The target was dTTP/UTP pyrophosphatase from Methanosarcinaceae.

Target sequence: MERIILASASPRRKELLKMLTGDRFQVFTSSYDEGTAQKSDPAELVTRNSLGKAREVARHFNDGVIISADTVVLCREEILGKPDNAAMAKGMLRKVSGQQVQAITGITVLDVSRNREITRHEITNLWIKQLSEEDVESYVNSGEPFGKAGAFAVQGKGALFVERIEGDFFNAVGLPLFRLGRMLKEMGIQL

Starting antibody Fv, numbered sequentially along each chain: VH: QVQLQESGPGLVKPSETLSLTCTVSGGSFSSRHWSWIRQPPGKGLEWIGYISYSGSTNYNPSLRSRVTISVDTSKNQFSLKLSSVTAADTAVYYCARGIWDSDYDYNVFHIWGQGTMVTVSS VL: DIQMTQSPSSLSASVGDRVTITCQASQDFSGVYNWYQQKPGKAPKLLIYDTDSYLTGVPSRFSGSGSGTDFTFTISSLQPEDIATYYCQQSNGFSSTFGLGTKVDIK

Modelled complex:
């Protein structure tokens, strides 16, 4: 039985991976430093970050399969990360209001004992309704924007803001399960 | 590998400003929330606030009017100033860092300094 | 504001006993719930975050569970080195609130 390691502290990614594996994984957080990674290409950014996280975690294990991910939201050519505070969350919500945005996730599967890794990205398109100031204020006060790229969640209270989704829904949540499943199969890893 | 060390005066007079510095070593200072937490003798933990690498702050509402947290990225340091102190501010003061992960990097305190006792007394 | 009610405030148990500590949030909130151990004179040590995610090296006798507003920390077989004060914490990223703590002693 292969050991599966999720290299992400994201509660959403933990929940999503449980859908595939049940409790057959452990969480091990990465100490990969993303602070200096400023890129204009969102696919390159998230694939580099997911790979860096997976490789850093791999140094702590002699075997096992490491799964890592990194997500940003792209709005009008601006990459939106996670808000640092409530004021930043409100600013991000005003930017995505009435816009088509993209959730872009890089994912890496790394087999430690076989010293093999693959990295892919996934893009999901989202259409956000026009948000009133009351929508923005009440949503930020709920605390849900915290930890979410673009300051919103597609599966929480923020579901009321998403008019349309095109692509993998689970990618918009934080982990593209279909692509991950194909990557695991490509690596010879049985779920 | 990341280490945190608090420094500053152990004794502060009432009505003055408590000033502490946390020095970060053995790792990168960037892309993290850096927190101060305190613990009065024989009592529980109280989160004071955090600062991000970019200088964004968020403070415990009960202390916000008296708290300033700042960062000096050139020295890998962040600092706490608590103004107008009273005996109720006597506590062990800790600096802390959250779990490393760009997905989840604040307010869950994985790495702690050793703590420094600050006594407010005339 | 979220308030965290932690119970009991203290307990004494024998080596090998099952110990249960509960924590209740004043309202269901989009946050995560964490557990810390603090031994006298030492900084707190994070054991469990996000209900049931364990840090490396945390003994298997420690477990966490819960949902909604009700969270539980369990020591399945109390050991002498487990004498400490245990804190629950709610974090929603814009603020953080600790429970008042549970002091665990051996009879």
């Amino acid at each position: 039985m292969e050991r599966i390691i999720l290299a992400s502290a994201s509660p959403r990614r933990k929940e999503l991976l449980k859908m595939l594996t049940g409790d057959r994984f452990q969480v091990f957080t990465s100490s990969y430093d993303e602070g200096t990674a400023q890129k204009s290409d969102p696919a390159e950014l998230v694939t580099r970050n997911s790979l860096g996280k997976a490789r850093e975690v791999a140094r702590h294990f002699n075997d096992g399969v490491i799964i890592s991910a990194d997500t940003v939201v792209l709005c009008r050519e601006e990459i939106l990360g996670k808000p640092d505070n409530a004021a930043m969350a409100k600013g991000m919500l005003r930017k995505v209001s009435g816009q088509q945005v993209q959730a872009i996730t890089g994912i890496t599967v790394l087999d430690v004992s076989r010293n093999r890794e693959i990295t892919r990205h996934e893009i999901t398109n989202l259409w956000i309704k026009q948000l009133s100031e009351e929508d923005v204020e009440s949503y930020v006060n709920s605390g849900e924007p915290f930890g979410k790229a673009g300051a919103f969640a597609v599966q929480g209270k923020g579901a009321l803001f998403v008019e349309r989704i095109e692509g993998d829904f689970f990618n918009a949540v934080g982990l593209p399960l279909f692509r991950l499943g194909r990557m695991l199969k490509e690596m010879g890893i049985q779920l | 590998q990341v280490q945190l060390q608090e420094s500053g005066p152990g004794l502060v007079k009432p009505s003055e400003t408590l000033s502490l510095t946390c020095t970060v070593s053995g790792g990168s200072f960037s892309s993290r929330h850096w927190s101060w937490i305190r613990q009065p003798p024989g009592k529980g933990l109280e989160w004071i606030g955090y600062i991000s690498y970019s200088g964004s702050t968020n403070y415990n509402p009960s202390l916000r009017s008296r708290v300033t947290i700042s960062v000096d990225t050139s020295k890998n340091q962040f600092s706490l100033k608590l103004s107008s102190v009273t005996a109720a501010d006597t506590a062990v003061y800790y600096c802390a860092r959250g779990i490393w992960d760009s997905d989840y990097d604040y307010n869950v305190f994985h790495i702690w300094g050793q703590g420094t006792m600050v006594t407010v007394s005339s | 504001d979220i308030q965290m009610t932690q119970s009991p405030s203290s307990l004494s148990a024998s080596v090998g006993d099952r110990v249960t500590i509960t924590c209740q949030a004043s309202q269901d909130f989009s946050g995560v719930y964490n557990w810390y151990q603090q031994k006298p004179g030492k900084a707190p040590k994070l054991l469990i975050y996000d209900t049931d995610s364990y840090l490396t090296g945390v003994p298997s006798r420690f477990s966490g569970s819960g949902s909604g507003t009700d969270f539980t920390f369990t020591i399945s077989s109390l050991q002498p080195e487990d004498i400490a004060t245990y804190y629950c914490q709610q974090s929603n990223g814009f603020s953080s609130t600790f429970g008042l703590g549970t002091k665990v002693d051996i009879k």

Every structure and binding effect described here was a computer prediction, not a measurement.

## Round 1

Heavy-chain S30D+Y106S with light-chain D50W+F94W had lower predicted affinity than the starting design, our first template. Heavy-chain S30 had hydrogen-bonded to target D33, and heavy-chain Y106 had rested against target F146. Light-chain D50 had formed a salt bridge with target K14, while light-chain F94 lay against target N85, A86 and F146. The variant could not be placed reliably, so we could only suspect the lost charge pair or altered packing.

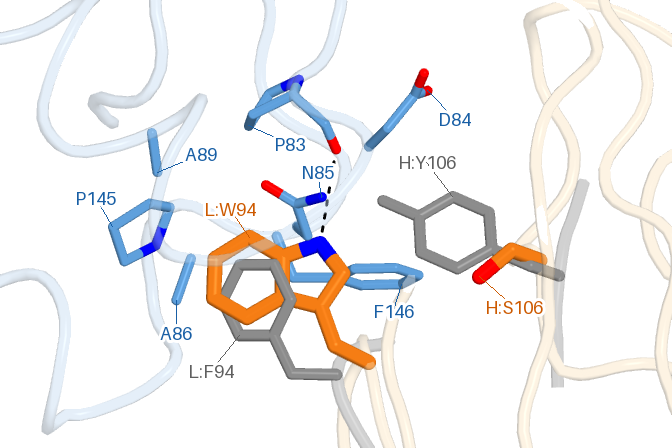
Light-chain F94W and heavy-chain Y106S near target N85, A86 and F146, with old side chains gray, new ones orange and target residues blue. Only one of the repeated predictions is pictured each time, with dashes for its possible hydrogen bonds; the text counts only contacts that most of the models share.

## Round 2

Against the template, heavy-chain I99L+Y106K gave weaker predicted binding. Both positions sat in CDR-H3, where I99 had touched target T29 and Y106 target F146. Lysine may have been a poor substitute for a ring beside phenylalanine, but no dependable pose emerged to show it.

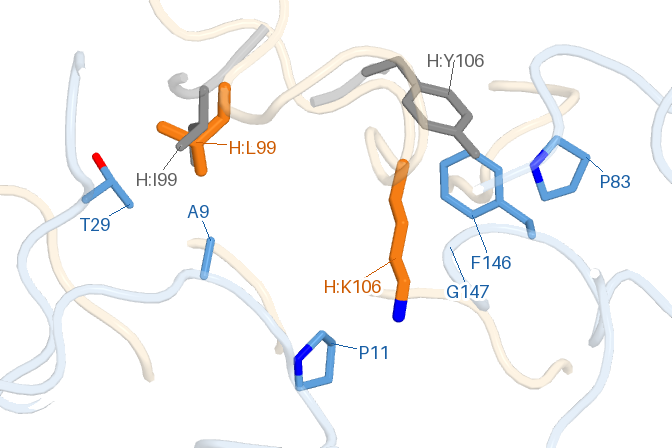
Heavy-chain Y106K+I99L laid onto the earlier pose, near target T29 and F146.

## Round 3

Under heavy-chain H33Y+S54R, predicted binding was better, and this became the template. Both old residues had only grazed target D84. Now heavy-chain Y33, in CDR-H1, reached target F146, and heavy-chain R54, in CDR-H2, formed a salt bridge with D84. Heavy-chain S56 also gained a hydrogen bond to D84. Together these plausibly outweighed the lost salt bridge between heavy-chain D103 and target K82.

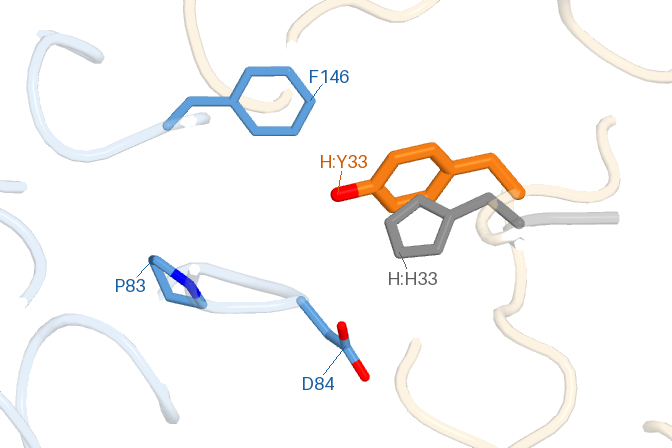
Heavy-chain H33Y beside target P83, D84 and F146.

## Round 4

The binder bearing heavy-chain Y33V+S56K was predicted to stick far worse than the template. Valine removed the ring that met target F146, and lysine replaced the serine bonded to target D84. A positive charge near an aspartate might sound attractive, but it needs room and the right geometry. With no trustworthy pose, the cause stayed open.

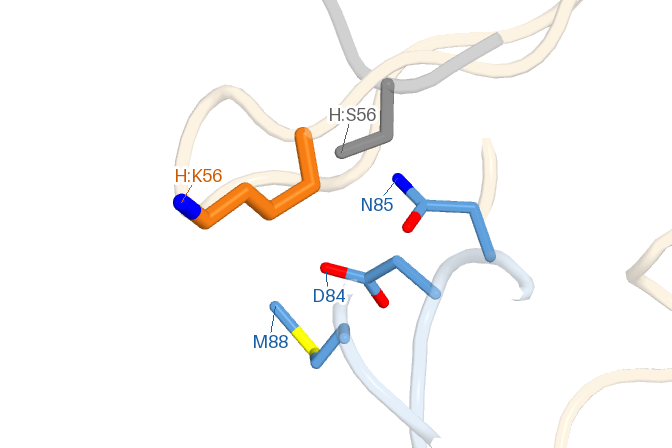
Heavy-chain S56K near target D84, N85 and M88.

## Round 5

When the binder carried heavy-chain Y104V with light-chain F94L, its predicted affinity rose, and we kept both changes. Heavy-chain Y104 had hardly reached target K82, whereas the valine settled against target A9. In CDR-L3, the leucine still met target F146 but traded N85, A86 and P145 for N141. Heavy-chain R54 added a hydrogen bond to the target's K82 backbone. Smaller hydrophobic side chains may have let the loops seat more comfortably.

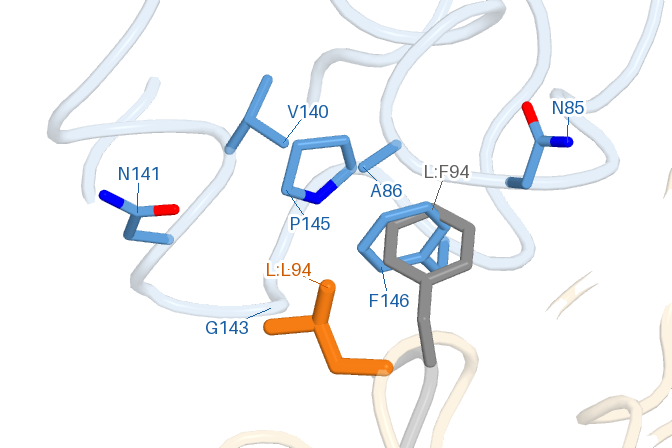
Light-chain F94L among target N85, A86, N141 and F146.

## Round 6

We evaluated heavy-chain Y33S+T57I+Y106H with light-chain L94T, which greatly hurt predicted binding. In the template, heavy-chain Y33 had hydrogen-bonded to target D84, and the backbone of heavy-chain T57 to target N85. Heavy-chain Y106 had bonded to the backbone of target P83 and G147 and, like light-chain L94, leaned on target F146. Shrinking both neighbours of F146 perhaps cost hydrophobic cover, though the variant's position was too uncertain to tell.

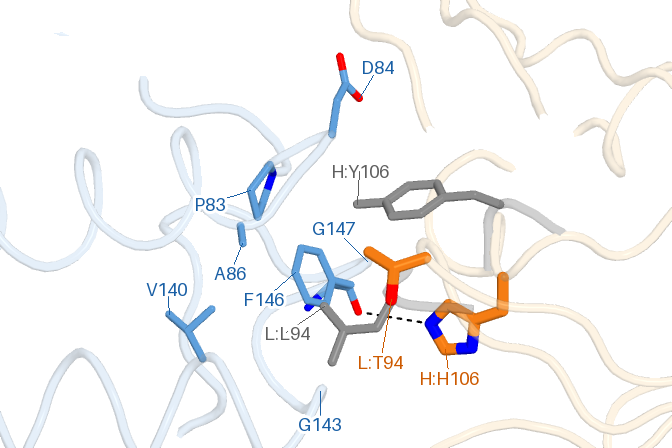
Heavy-chain Y106H and light-chain L94T around target P83, F146 and G147.

## Round 7

Heavy-chain S30Y+R32D+D103E with light-chain T56Y had predicted affinity similar to the template's, so the template stayed. Heavy-chain Y30 exchanged a hydrogen bond to target D33 for contact with target T36, and heavy-chain D32 lost the arginine's faint touch on the target. The longer heavy-chain E103 kept the salt bridge to target R13 but not K53. Light-chain Y56 spread across target Q26, F28 and F61. New packing and lost polar bonds seemed to cancel.

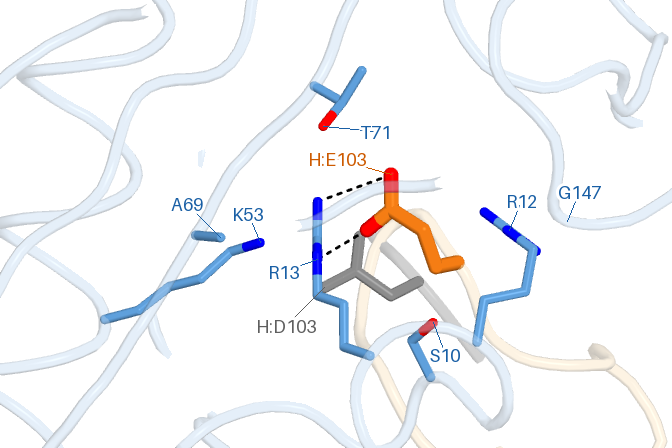
Heavy-chain D103E near target S10, R13 and K53.

## Round 8

Compared with the template, heavy-chain S31G+S102D showed stronger predicted binding and took its place. Glycine gave up hydrogen bonds to target D33 and E34. In CDR-H3, heavy-chain S102 had hydrogen-bonded to target E34, K53 and D70, while the aspartate formed salt bridges with target R13 and K82. That basic pocket probably suited a carboxylate, despite the nearby target D70. There were other costs: heavy-chain D103 lost its salt bridge to target R13, and light-chain D50 its bridge to target K14.

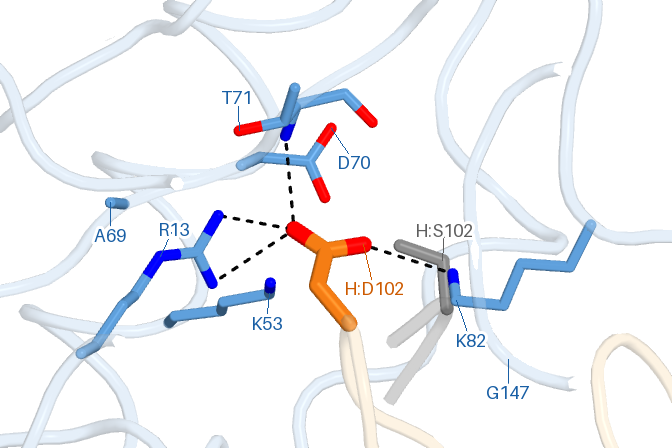
Heavy-chain S102D near target R13, K53, D70 and K82, with the old binder laid onto the new pose.

## Round 9

Under heavy-chain S28K+Y33D+S56G with light-chain L94I, binding was computed to be better, giving a new template with a shifted pose. In CDR-H1, heavy-chain K28 turned a hydrogen bond with target D33 into a salt bridge. Light-chain I94 held target F146 and moved from N141 to D84 and N85, and heavy-chain I99 regained target T29.

The other changes looked unhelpful. Heavy-chain D33 and G56 both surrendered hydrogen bonds to target D84, and the aspartate put a like charge beside it. Perhaps the smaller residues permitted the shift, but no single change could take the credit.

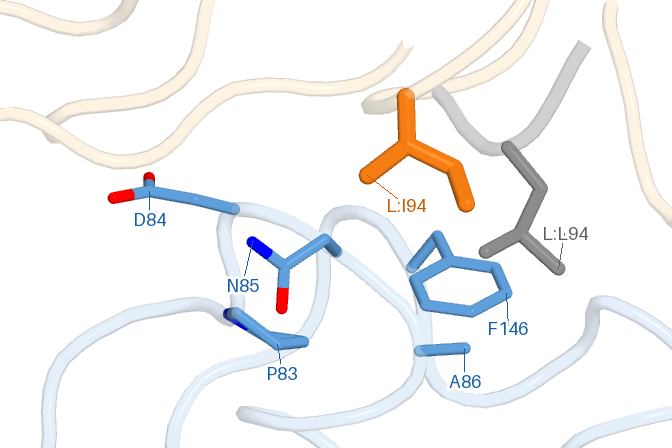
Light-chain L94I near target D84, N85 and F146, with the old binder laid onto the new pose.

## Round 10

The binder bearing heavy-chain I99H with light-chain V32L+D52Y+G93I was expected to hold the target far worse than the template. Heavy-chain I99 had rested on target T29, and light-chain V32 on target P11. Light-chain D52, in CDR-L2, had paired with target K14 and K18, while light-chain G93 skimmed target F146 and G147. No credible pose was found, leaving lost charge and added bulk as suspects.

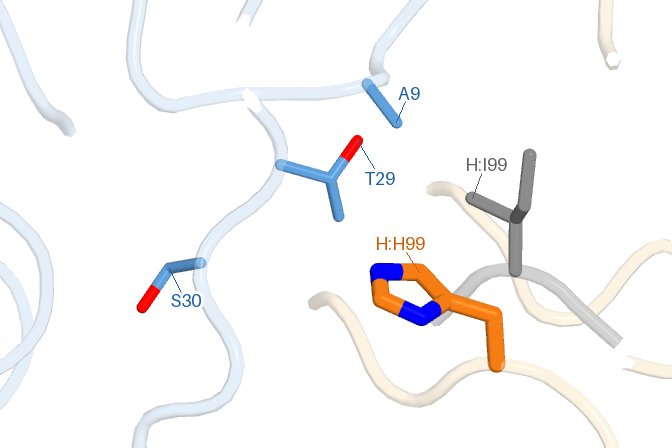
Heavy-chain I99H near target A9, T29 and S30.

## Round 11

When the binder carried heavy-chain K28S with light-chain I94L, its predicted affinity fell sharply. Both changes restored earlier residues. The serine hydrogen-bonded to target D33 in place of the salt bridge, and the leucine kept target F146 but let go of D84 and N85. Heavy-chain I99 also left target T29. At least one of the reversed residues apparently mattered in this template.

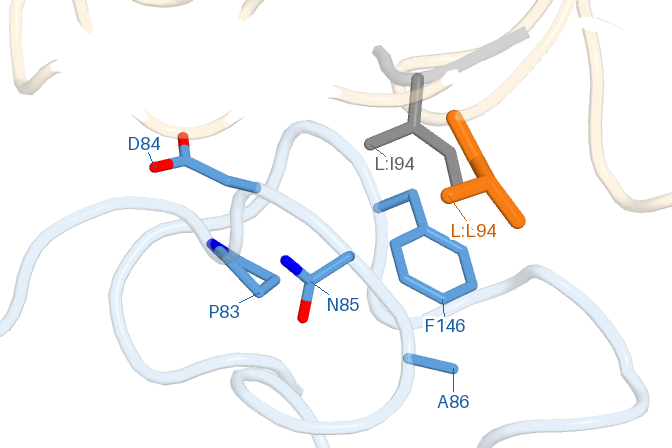
Light-chain I94L beside target D84, N85 and F146.

## Round 12

Light-chain S53N+I94L proved very harmful to predicted binding. The asparagine preserved the serine's hydrogen bond to target K14, and the leucine touched target N85 and F146 but not D84. Farther away, heavy-chain K28 lost its salt bridge. A second drop with I94L suggested that isoleucine's branching fitted this pose better, although that change was never tested alone.

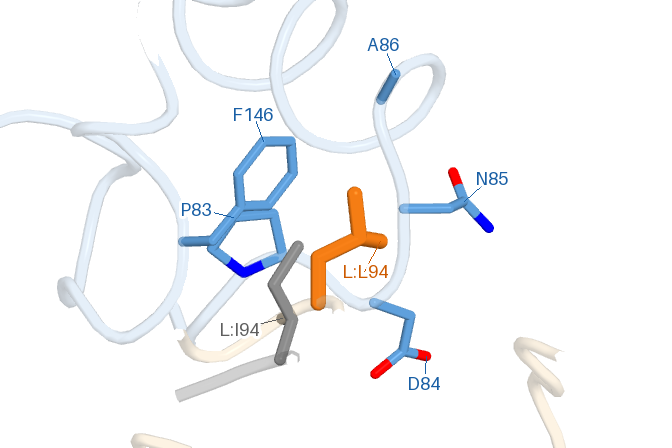
Light-chain I94L near target P83, D84, N85 and F146.

## Round 13

Heavy-chain D33Y with light-chain G31S had far lower predicted affinity than the template. Locally this was puzzling: tyrosine replaced the like charge beside target D84 with a hydrogen bond, and light-chain position 31 made no lasting contact either way. However, heavy-chain K28 lost its salt bridge to target D33, and heavy-chain I99 left target T29. The ring accepted in an earlier template may no longer have suited the pose, or the serine may have disturbed CDR-L1.

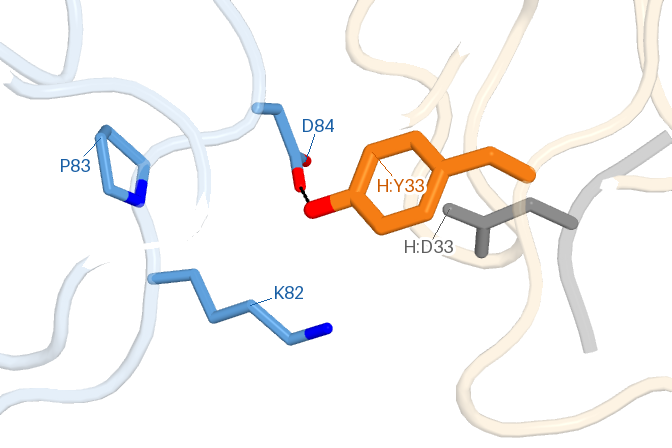
Heavy-chain D33Y beside target K82, P83 and D84.

## Round 14

Relative to the template, heavy-chain W100H+D101L+D102H with light-chain G93S gave much weaker modelled binding. Heavy-chain W100 and light-chain G93 had made only glancing contacts. Heavy-chain D101 and D102, though, had both paired with target R13 and K53, and D102 with target K82 as well. The variant had no reliable pose, but stripping those carboxylates from the basic pocket was the likeliest explanation.

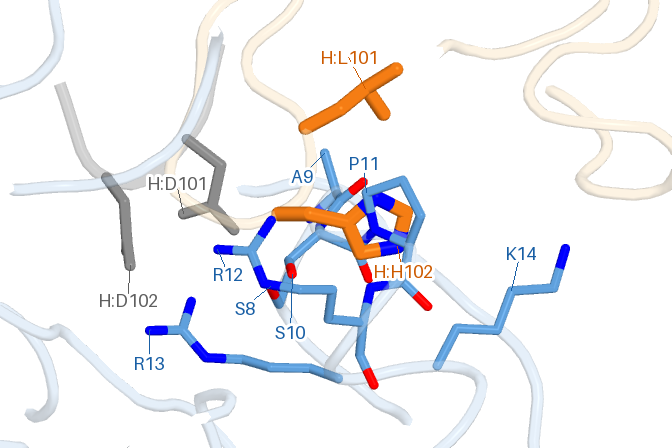
Heavy-chain D102H+D101L laid onto the earlier pose, near target S8, A9 and R13.

## Round 15

Under heavy-chain G56L with light-chain D28L, predicted binding was far worse. The heavy-chain leucine pressed against target D84, which glycine had only brushed, and the light-chain leucine lost a marginal contact with target S142. Heavy-chain I99 and D101 lost their packing against target T29 and A9, respectively. Hydrophobic bulk beside D84 may have nudged the binder out of position.

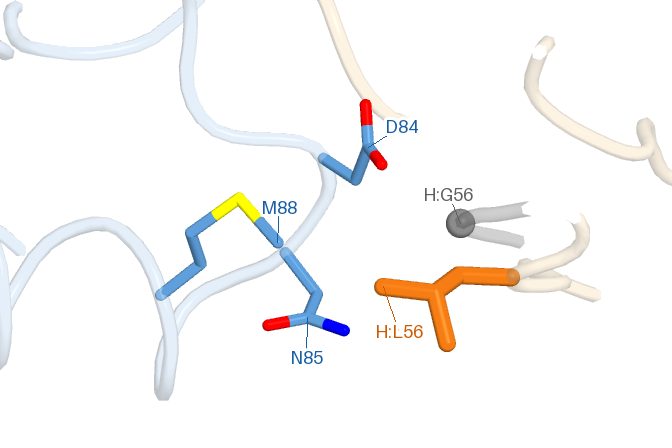
Heavy-chain G56L beside target D84, N85 and M88.

## Round 16

The binder bearing heavy-chain Y50L with light-chain D50G+S53A+G93A stuck far worse than the template in the prediction. Heavy-chain L50 lost the tyrosine's hydrogen bond to the target's D84 backbone. Light-chain G50 and A53 gave up a salt bridge and a hydrogen bond to target K14, though G50 kept a backbone bond. The alanines at light-chain 53 and 93 touched target V27 and F146, respectively, which seemed poor compensation.

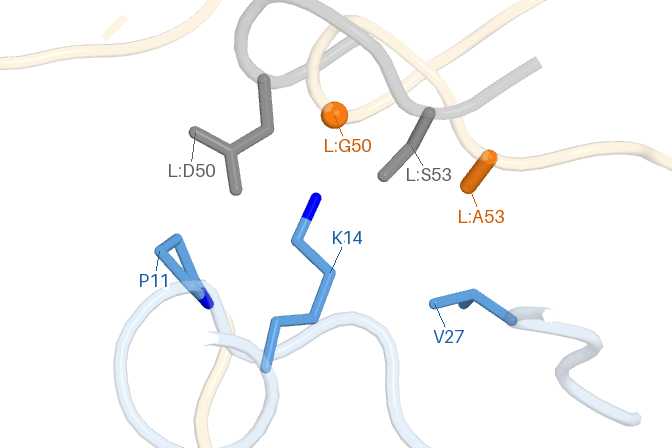
Light-chain D50G+S53A near target P11, K14 and V27.

## Round 17

When the binder carried heavy-chain K28S with light-chain S30D, its predicted affinity dropped steeply. The heavy-chain serine scarcely reached target D33, so the salt bridge was gone. In CDR-L1, the aspartate gained a salt bridge to target K148 but lay against the like-charged target E144. Either change could have been responsible, though K28S had now accompanied a large fall twice.

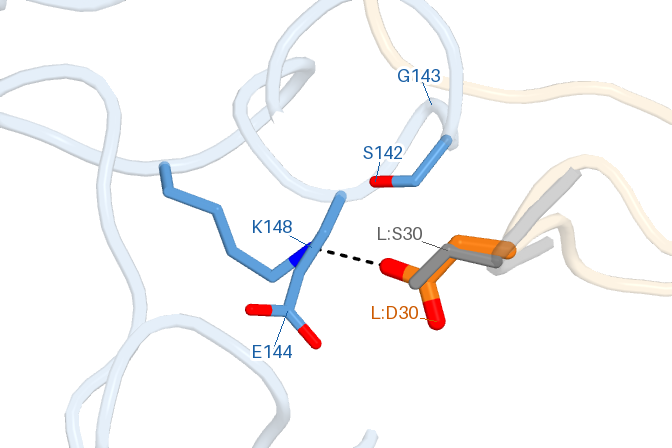
Light-chain S30D between target E144 and K148.

## What the predictions favored

The best design came from round 9. It carried heavy-chain S28K+S31G+H33D+S54R+S56G+S102D+Y104V and light-chain F94I, and was predicted to bind far better than the start, with a confidently modelled interface.

Final sequence: VH: QVQLQESGPGLVKPSETLSLTCTVSGGKFSGRDWSWIRQPPGKGLEWIGYISYRGGTNYNPSLRSRVTISVDTSKNQFSLKLSSVTAADTAVYYCARGIWDDDVDYNVFHIWGQGTMVTVSS VL: DIQMTQSPSSLSASVGDRVTITCQASQDFSGVYNWYQQKPGKAPKLLIYDTDSYLTGVPSRFSGSGSGTDFTFTISSLQPEDIATYYCQQSNGISSTFGLGTKVDIK

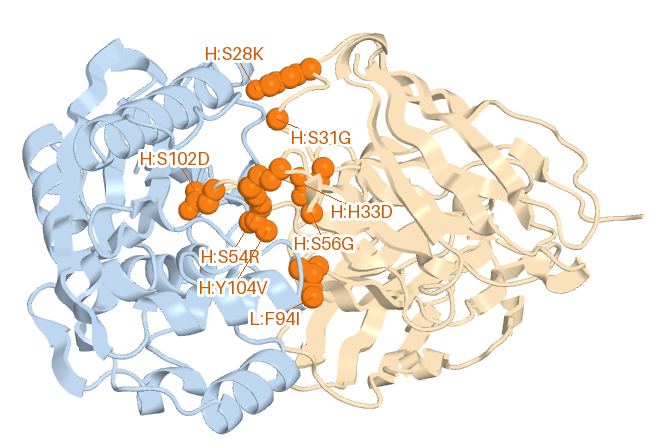
The final complex, with the target pale blue, the binder pale orange and side chains that differ from the start as orange spheres.

Since changes always came in groups, the lessons were inferences. The predictions favored carboxylates facing the target's basic sites: heavy-chain D101 and D102 at R13, K53 and K82, and light-chain D50 and D52 at K14 and K18, supported by light-chain S53. They favored positive side chains opposite target D33 and D84, supplied by heavy-chain K28 and R54, with heavy-chain Y50 and S52 adding hydrogen bonds at D84.

Hydrophobic contact came from light-chain I94 and F29 at target F146, and from heavy-chain I99 at target T29, V104 at K82 and G147, and Y106 at A9 and P11. In the final pose, small residues seemed preferable at heavy-chain 33 and 56, even at the price of a like charge.

The predictions argued against removing the charge pairs, crowding target D84, swapping light-chain I94 for leucine, or trusting one attractive new contact while the rest of the interface slipped.